Researcher: A tryptophan stands out among the hydrophobic residues at this site on a GST C-terminal domain-containing protein from Aphanomyces astaci.

The target sequence is MHSGFSALRDTCNNIVGLRIKLHSTDNAFAADLARLSALIKQGLTSFGGPFLAGPTFTAADAMYCPVAFRFQTYGISVADADVNAYFDRLRNLTLMQEWEQVALAEPYRIQKYEDVARQVGVVVSDLRKA

The starting minibinder is GKISIEDILKKKGGDLSSKFFKKFLEMLQKLFDDYNEPEEKIFLEALEENADQFFKLFEKNEELFEDIFENPSELKLFKKALAKAFKQSIESS

Modelled complex:
Amino acid sequence: MHSGFSALRDTCNNIVGLRIKLHSTDNAFAADLARLSALIKQGLTSFGGPFLAGPTFTAADAMYCPVAFRFQTYGISVADADVNAYFDRLRNLTLMQEWEQVALAEPYRIQKYEDVARQVGVVVSDLRKA
Amino acid sequence: GKISIEDILKKKGGDLSSKFFKKFLEMLQKLFDDYNEPEEKIFLEALEENADQFFKLFEKNEELFEDIFENPSELKLFKKALAKAFKQSIESS
């Protein structure tokens, strides 16, 4: 049985303060995005939104908060506007904005994430404060 | 009696290998290490109510989320988001 999001995972490690233009993506990456989009859309339609299990934020949404910020870092969107709006909604939650500001202020760097970001794309901007 | 995270997950059971189940359980226990006793109870109650959806989402997305648990910033974000979700789940029930 094939594992899930290998191509997306290998391409999109997260540094929340970076904005990165990816060099290229392949069919495996596109398939991972399509599968992720289908999973989110299914939750939104099955339970009416605006969150995956209905009107309130649950543990299901919590699992996708890091993904929502990876979309921002790498400039990723999907064809489904509702799914893009869902990830915007997660990033704009007060608690997520608070976490983002703390992360932007962190002075230390993890070199392997810095290296991968620059292997997969061009750093367009760096919003980190240290 | 107390119900452990392992007991909750076994009641909601998937068909995953013991290796995957153990890894998932260890990650949930790591999240729990930082909670005080009242938050622990909230987490267990909410996990029991949401276990099937949470497990299925993690199972389908295991490799995508694997680096999150080893990335300190993303793990911190996930822990804060999860705590919020469980508090809201208890208040809604």
């Amino acid at each position: 049985m094939h594992s899930g999001f290998s191509a997306l995972r290998d391409t999109c490690n997260n540094i929340v303060g970076l904005r990165i233009k990816l060099h290229s993506t392949d069919n495996a990456f596109a398939a991972d995005l399509a599968r992720l989009s289908a999973l989110i859309k299914q939750g939104l339609t099955s339970f009416g939104g605006p969150f995956l299990a209905g009107p309130t934020f649950t543990a299901a949404d919590a699992m996708y908060c890091p993904v929502a910020f990876r979309f921002q870092t790498y400039g990723i969107s999907v064809a489904d506007a509702d799914v893009n709006a869902y990830f915007d909604r997660l990033r704009n939650l007060t608690l997520m904005q608070e976490w983002e500001q703390v992360a932007l202020a962190e002075p230390y760097r993890i070199q392997k994430y810095e290296d991968v970001a620059r292997q997969v794309g061009v750093v367009v901007s760096d919003l980190r404060k240290a | 009696g107390k119900i452990s995270i392992e007991d909750i997950l076994k009641k909601k059971g998937g068909d995953l290998s013991s290796k995957f189940f153990k890894k998932f359980l260890e990650m949930l226990q790591k999240l729990f290490d930082d909670y005080n006793e009242p938050e622990e109870k909230i987490f267990l109650e909410a996990l029991e109510e949401n276990a099937d959806q949470f497990f299925k989402l993690f199972e389908k997305n295991e490799e995508l989320f694997e680096d999150i648990f080893e990335n300190p910033s993303e793990l911190k974000l996930f822990k804060k988001a999860l705590a919020k979700a469980f508090k809201q789940s208890i208040e809604s029930s």

Modeller: That is the target's Trp99, beside binder helix 4. Nothing here has been made or tested; all structures and binding effects are predictions. Each trial substitutes residues in the best binder so far, the template.

Researcher: Binder Glu63 hydrogen-bonds to target Ser6 and Arg9, Asn71 to Asn14, and Leu77 nestles between target Pro66, Phe69 and Trp99. What does Glu63Asp/Asn71Asp/Leu77Tyr do?

Modeller: It impairs predicted binding, leaving no reliable pose. Tyrosine may suit Leu77's greasy pocket poorly, though the substitutions cannot be separated.

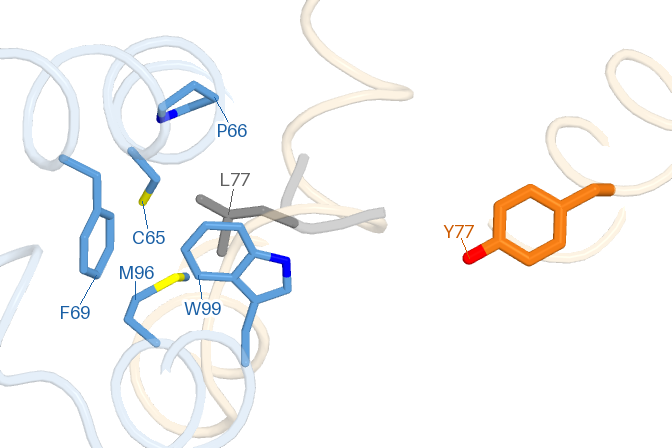
Leu77Tyr, overlaid on the template's pose near target Pro66, Phe69 and Trp99, with the old side chain gray, the new orange and target residues blue. In every panel, a dashed line is a polar contact in that particular model; the text counts only contacts that most of the models share.

Researcher: In helix 4, Ser73's backbone bonds to target Trp99, Glu74 pairs with Arg70, and Phe78 covers Ala62 and Met63. How would you classify Ser73Thr/Glu74Leu/Phe78Tyr?

Modeller: Predicted binding decreases, and placement becomes uncertain. Leucine cannot form Glu74's salt bridge, which may contribute.

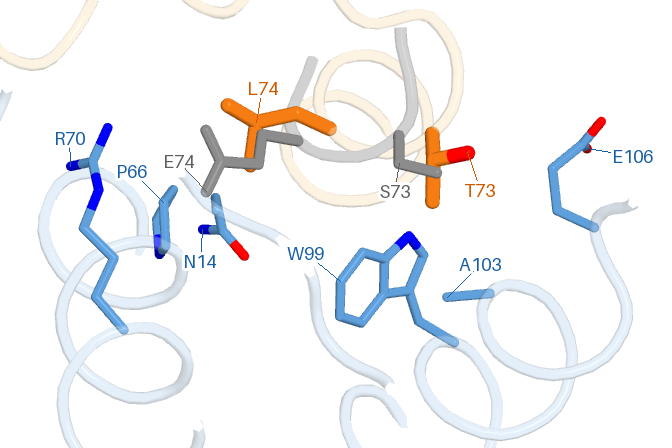
Glu74Leu and Ser73Thr near target Asn14, Arg70 and Trp99.

Researcher: In helix 3, Lys60 contacts target Arg35 and Leu39, and Asn61 touches Phe5 and hydrogen-bonds to Tyr64. Does Lys60Glu/Asn61Leu destabilize the association?

Modeller: No, it is predicted to become more stable, and this becomes the template. Leu61 lies against target Phe5, Met63 and Tyr64, plausibly a better home for hydrocarbon than for an amide. Glu60 keeps Leu39 and removes a positive charge near Arg35.

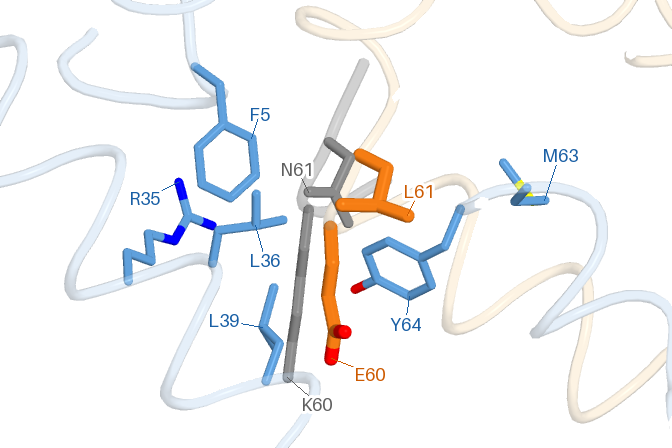
Asn61Leu and Lys60Glu near target Phe5, Arg35, Met63 and Tyr64.

Researcher: Binder Phe65 rests on target Met63 and Pro66, Lys80 on Leu95 and Trp99, and Leu82 on Ala59 and Ala62. What follows from Phe65Val/Lys80His/Leu82Tyr?

Modeller: Modelled binding is severely impaired, with no dependable pose. Perhaps tyrosine crowds the alanines, or histidine lacks lysine's reach.

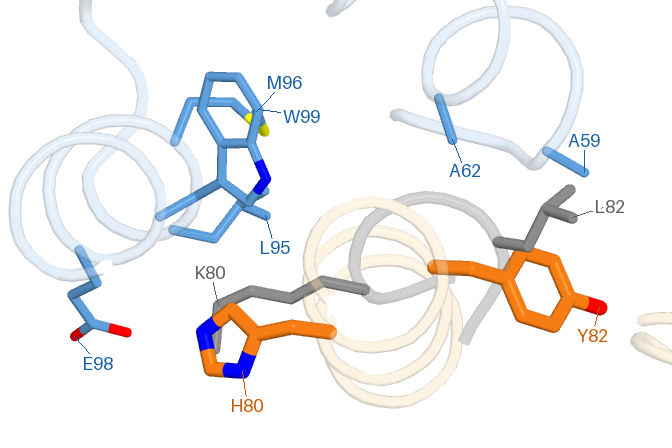
Lys80His and Leu82Tyr near target Ala59, Ala62, Leu95 and Trp99.

Researcher: Binder Leu57 touches target Ala60 and Met63, Glu63 pairs with Arg9, and Ser73's backbone bonds to Trp99. Which way does Leu57His/Glu63Asp/Ser73Phe move binding?

Modeller: Predicted binding increases, so all three carry forward. His57 meets target Leu39 and Leu52 and hydrogen-bonds to Tyr64. Phe73 keeps the backbone bond and reaches Glu106 and Ile110, while Asp63 retains a backbone bond to Arg9. The two rings probably help by covering more surface.

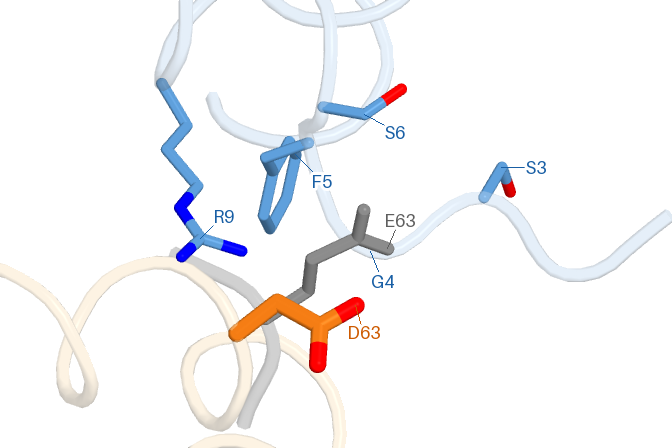
Glu63Asp near target Gly4, Ser6 and Arg9.

Researcher: Binder Glu60 now pairs with target Arg35, Lys76 leans on Trp99, and Ala81 faces Phe57, Ala62 and Cys65. Does Glu60Tyr/Lys76Ile/Ala81Asn make the complex less stable?

Modeller: Yes, much less in the prediction, which settles on no pose. Losing the salt bridge and burying a polar amide are both plausible costs.

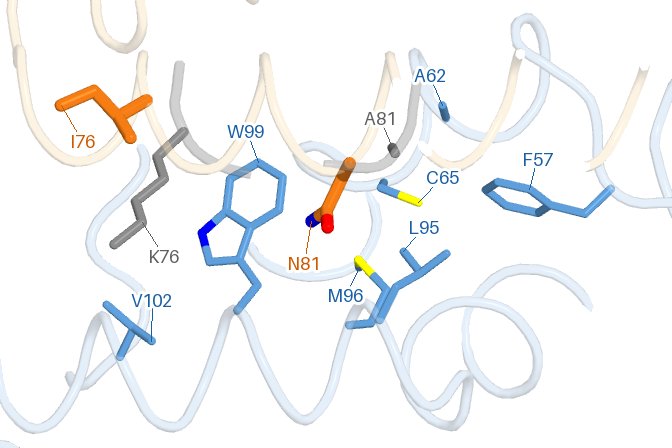
Ala81Asn and Lys76Ile near target Phe57, Cys65 and Trp99.

Researcher: Binder Leu77 still fills the pocket beside target Trp99, and Lys84 lies across Phe57, Leu93 and Leu95. What does Leu77Tyr/Lys84Arg do?

Modeller: It greatly impairs predicted binding, and the pose is unreliable. Tyrosine at 77 again accompanies a loss, suggesting its hydroxyl is unwelcome, though Arg84 may contribute.

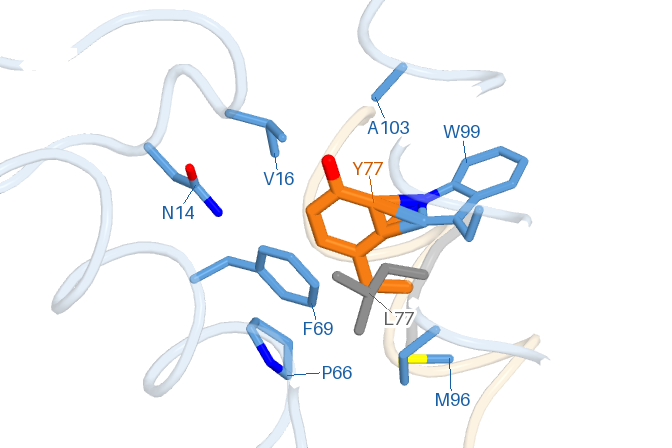
Leu77Tyr near target Phe69, Met96 and Trp99.

Researcher: Binder Ile68 touches target Pro66, and Phe78 covers Ala62 and Met63. How do you classify Ile68Leu/Phe78Ala?

Modeller: As a large predicted decrease, without a trustworthy pose. Alanine probably leaves a gap where the ring sat.

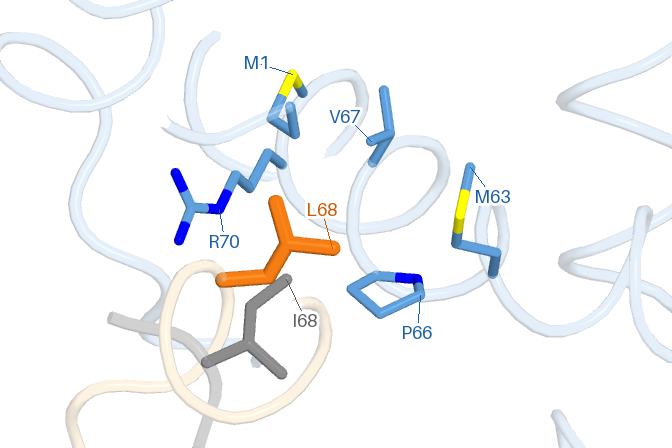
Ile68Leu near target Met63, Pro66 and Val67.

Researcher: Binder Asn50 grazes target Ala53, Phe65 touches Met63, and Ala85 sits against Phe57 and Thr58. Does Asn50Tyr/Phe65Met/Ala85Arg loosen the association?

Modeller: Yes, the predicted loss is large, and no clear pose emerges. Arginine may be too bulky for alanine's space.

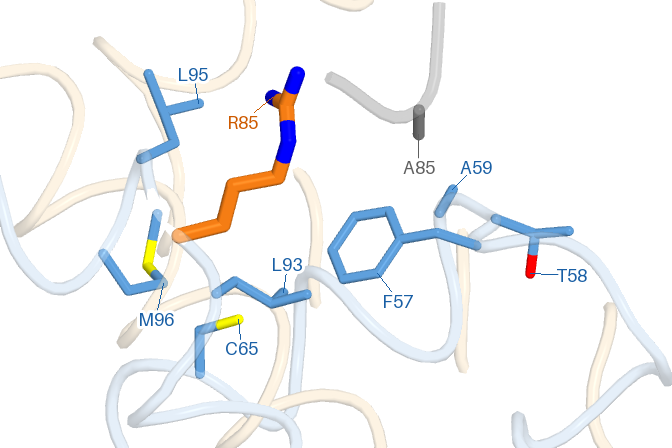
Ala85Arg, overlaid on the template's pose near target Phe57 and Thr58.

Researcher: Binder Asn50 skims target Ala53, Glu60 pairs with Arg35, and Ala81 faces Phe57 and Cys65. What about Asn50Lys/Glu60Pro/Ala81Asn?

Modeller: Expected binding is badly impaired, with placement unresolved. Proline may disrupt helix 3, and asparagine again faces a nonpolar patch.

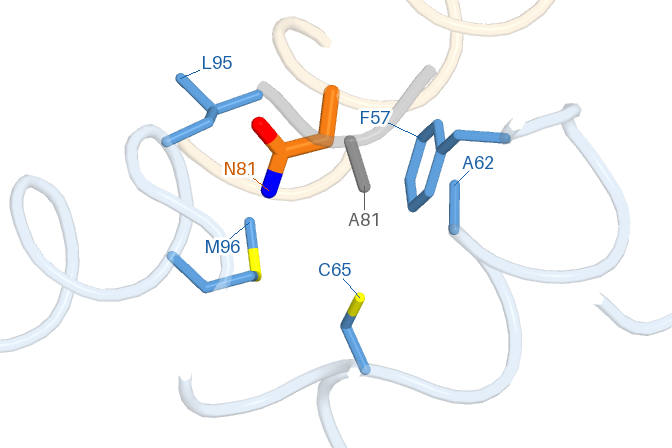
Ala81Asn near target Phe57, Ala62 and Cys65.

Researcher: Binder Glu59 has no lasting contact, Phe65 touches target Met63, and Ser92 brushes Thr56. Where does Glu59Met/Phe65Leu/Ser92Asn fall?

Modeller: Predicted binding increases, making this the template. Asn92 hydrogen-bonds to target Thr56, Met59 makes no consistent contact, and Leu65 only grazes the surface. Neighbouring binder Leu64 gains target Leu8, Val67 and Arg70, so the smaller residue may let it settle closer, although binder Asp67 loses Arg9.

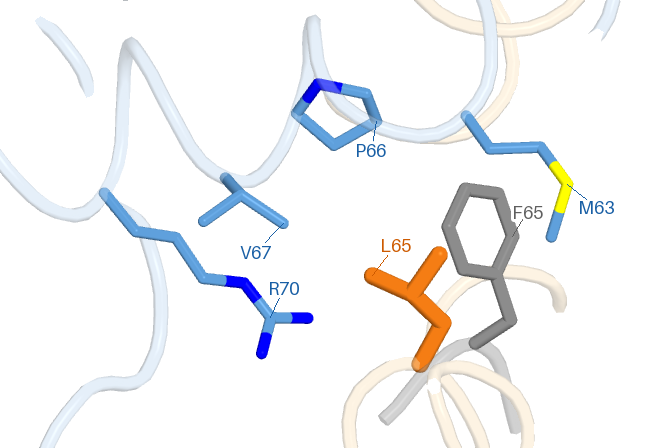
Phe65Leu near target Met63, Pro66, Val67 and Arg70.

Researcher: Binder Phe24, in helix 2, has no persistent contact, while Lys80 leans on target Trp99. Does Phe24Met/Lys80Glu destabilize the complex?

Modeller: Yes, predicted stability drops sharply. Neither new residue holds the target. Lysine's long chain probably suits the indole ring better than a carboxylate does, though Met24 could also disturb the binder's fold.

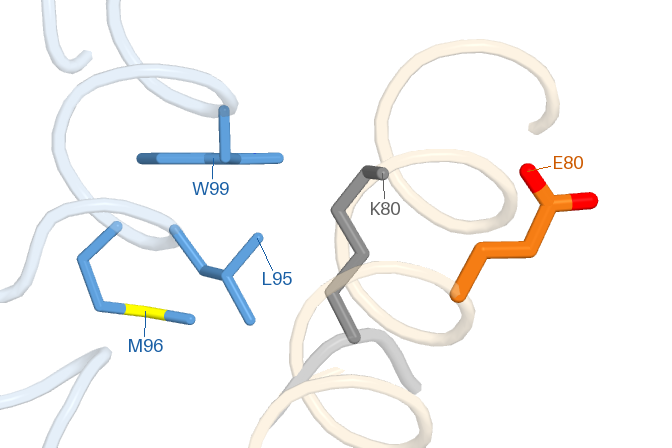
Lys80Glu near target Leu95, Met96 and Trp99.

Researcher: Binder Leu77 occupies its pocket by target Phe69 and Trp99, and Ala81 touches Ala62 and Cys65. What does Leu77Phe/Ala81Met do?

Modeller: It impairs modelled binding. Met81 spreads to target Leu95, Met96 and Trp99, while Phe77 holds only Glu98 and Trp99. The larger residues may compete for room.

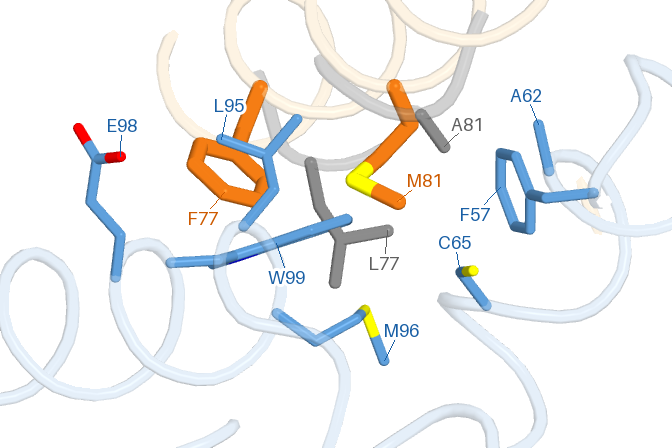
Ala81Met and Leu77Phe near target Cys65, Met96, Glu98 and Trp99.

Researcher: Binder Gln53 touches target Phe47 and bonds to Leu52's backbone, Lys80 meets Trp99, and Ala81 faces Ala62 and Cys65. How would you classify Gln53Val/Lys80Glu/Ala81Met?

Modeller: Predicted binding decreases. Val53 keeps only target Phe47, and Glu80 loses Trp99. Met81 again reaches widely, apparently without offsetting those losses.

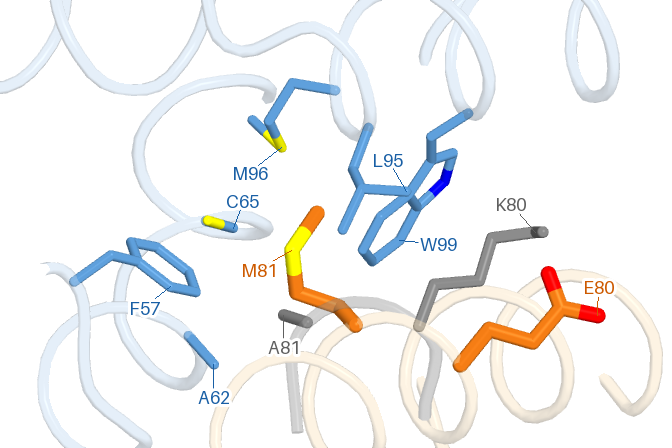
Ala81Met and Lys80Glu near target Phe57, Leu95 and Trp99.

Researcher: Binder Phe54 covers target Ala59 and Met63, His57 meets Leu39, Leu52 and Tyr64, and Phe73 reaches Ala103, Glu106 and Ile110. Does Phe54Leu/His57Gln/Phe73Trp weaken the association?

Modeller: Yes, greatly, by prediction. Leu54 loses target Met63, and Trp73 loses Ile110. Gln57 still bonds to Tyr64 but trades both leucines for Ala60, suggesting that nonpolar coverage matters alongside the hydrogen bond.

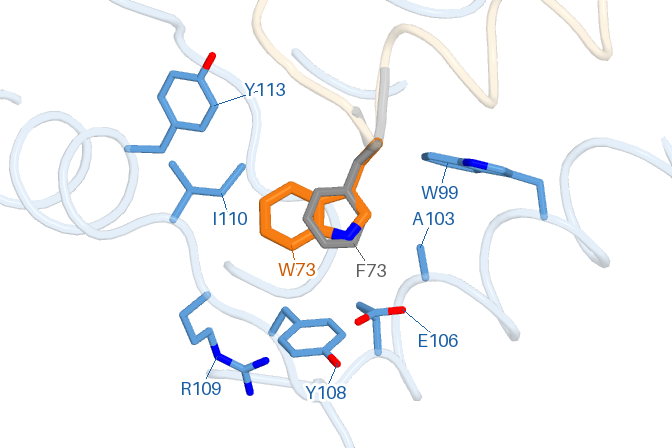
Phe73Trp near target Trp99, Ala103, Glu106 and Ile110.

Researcher: Binder His57 hydrogen-bonds to target Tyr64, and Leu61 contacts Phe5, Met63 and Tyr64. What does reverting them with His57Leu/Leu61Asn do?

Modeller: It severely impairs predicted binding, leaving no convincing pose. That supports their joint value around target Tyr64 without apportioning it.

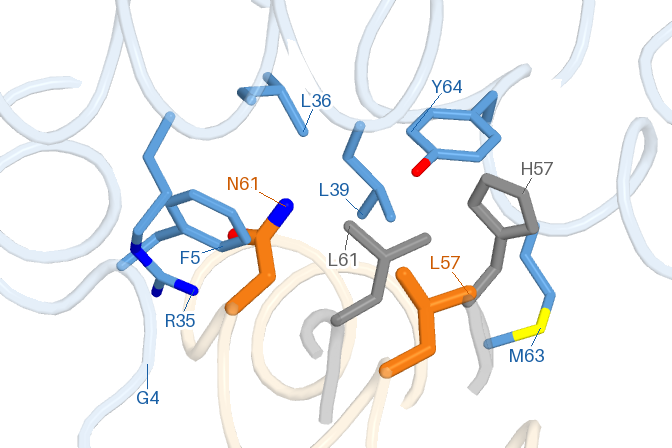
His57Leu and Leu61Asn, overlaid on the template's pose near target Phe5, Leu39 and Tyr64.

Researcher: Binder Asp63 now pairs with target Arg9, Leu64 sits among Phe5, Leu8 and Val67, and Leu65 grazes Met63. Which way does Asp63Ser/Leu64Tyr/Leu65Lys go?

Modeller: Toward a large predicted decrease, with the pose in doubt. Serine forfeits the salt bridge, and tyrosine may overfill Leu64's niche.

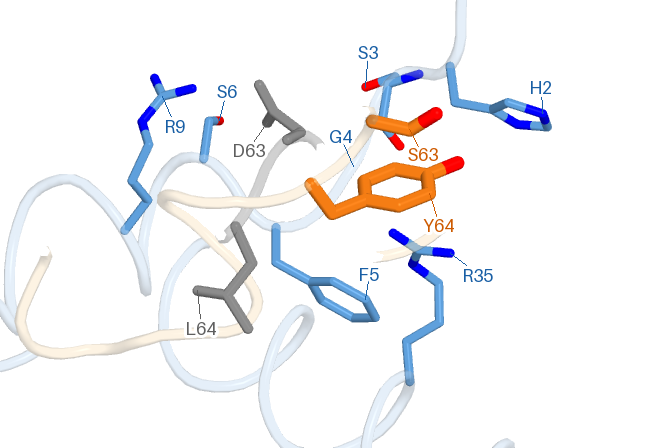
Leu64Tyr and Asp63Ser, overlaid on the template's pose near target Phe5, Ser6 and Arg9.

Researcher: Binder Leu77 contacts target Cys65, Pro66, Phe69, Met96 and Trp99, and Phe78 covers Ala62 and Met63. Does Leu77Phe/Phe78Leu reduce stability?

Modeller: No, predicted stability is about the same, and the template stays. Phe77 keeps target Phe69 and Trp99 while shifting toward Val16, Glu100 and Ala103; Leu78 meets Met63 and Pro66. The smaller neighbour may make room for the ring.

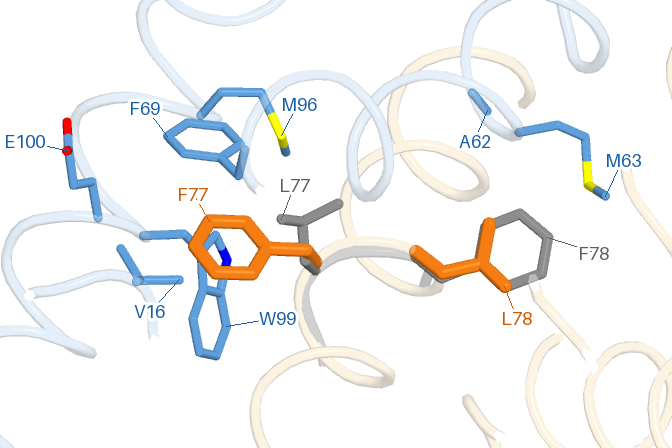
Leu77Phe and Phe78Leu near target Val16, Met63, Phe69 and Trp99.

Researcher: Which design is best overall?

Modeller: The one combining Lys60Glu/Asn61Leu, Leu57His/Glu63Asp/Ser73Phe and Glu59Met/Phe65Leu/Ser92Asn. It is predicted to bind far better than the start, with a confidently modelled interface.

Its sequence is GKISIEDILKKKGGDLSSKFFKKFLEMLQKLFDDYNEPEEKIFLEALEENADQFFKHFMELEDLLEDIFENPFELKLFKKALAKAFKQSIENS

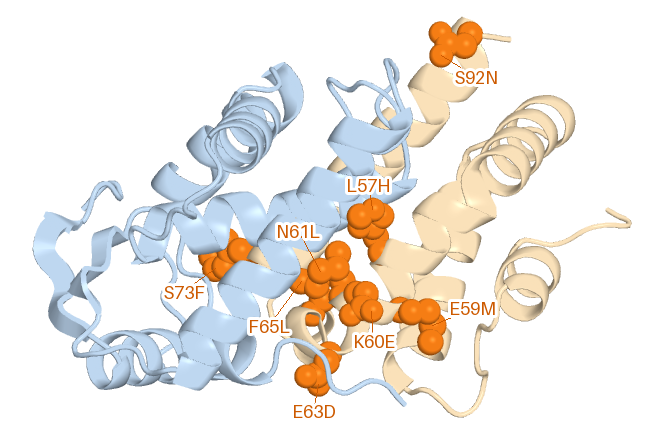
The final complex, with the target pale blue, the binder pale orange and side chains differing from the start as orange spheres.

Researcher: What does this target want from a binder?

Modeller: The predictions favor a hydrophobic face on helices 3 and 4 with polar edges, though grouped substitutions leave individual credit uncertain.

On helix 3, they favor Phe54 over target Met63, a hydrogen-bonding ring at 57 beside Tyr64, and leucines at 61 and 64 around Phe5. Acidic residues at 60 and 63 complement target Arg35 and Arg9.

On helix 4, they favor Phe73 toward target Ile110, Glu74 opposite Arg70, Lys80 along Trp99 and Asn92 at Thr56. Binder positions 77 and 78 suit leucine and phenylalanine in either order, while 81 and 85 seem best left as alanine.

They argue against tyrosine at 77, glutamate at 80, shrinking 78 to alanine, and polar or bulky residues at 81 and 85.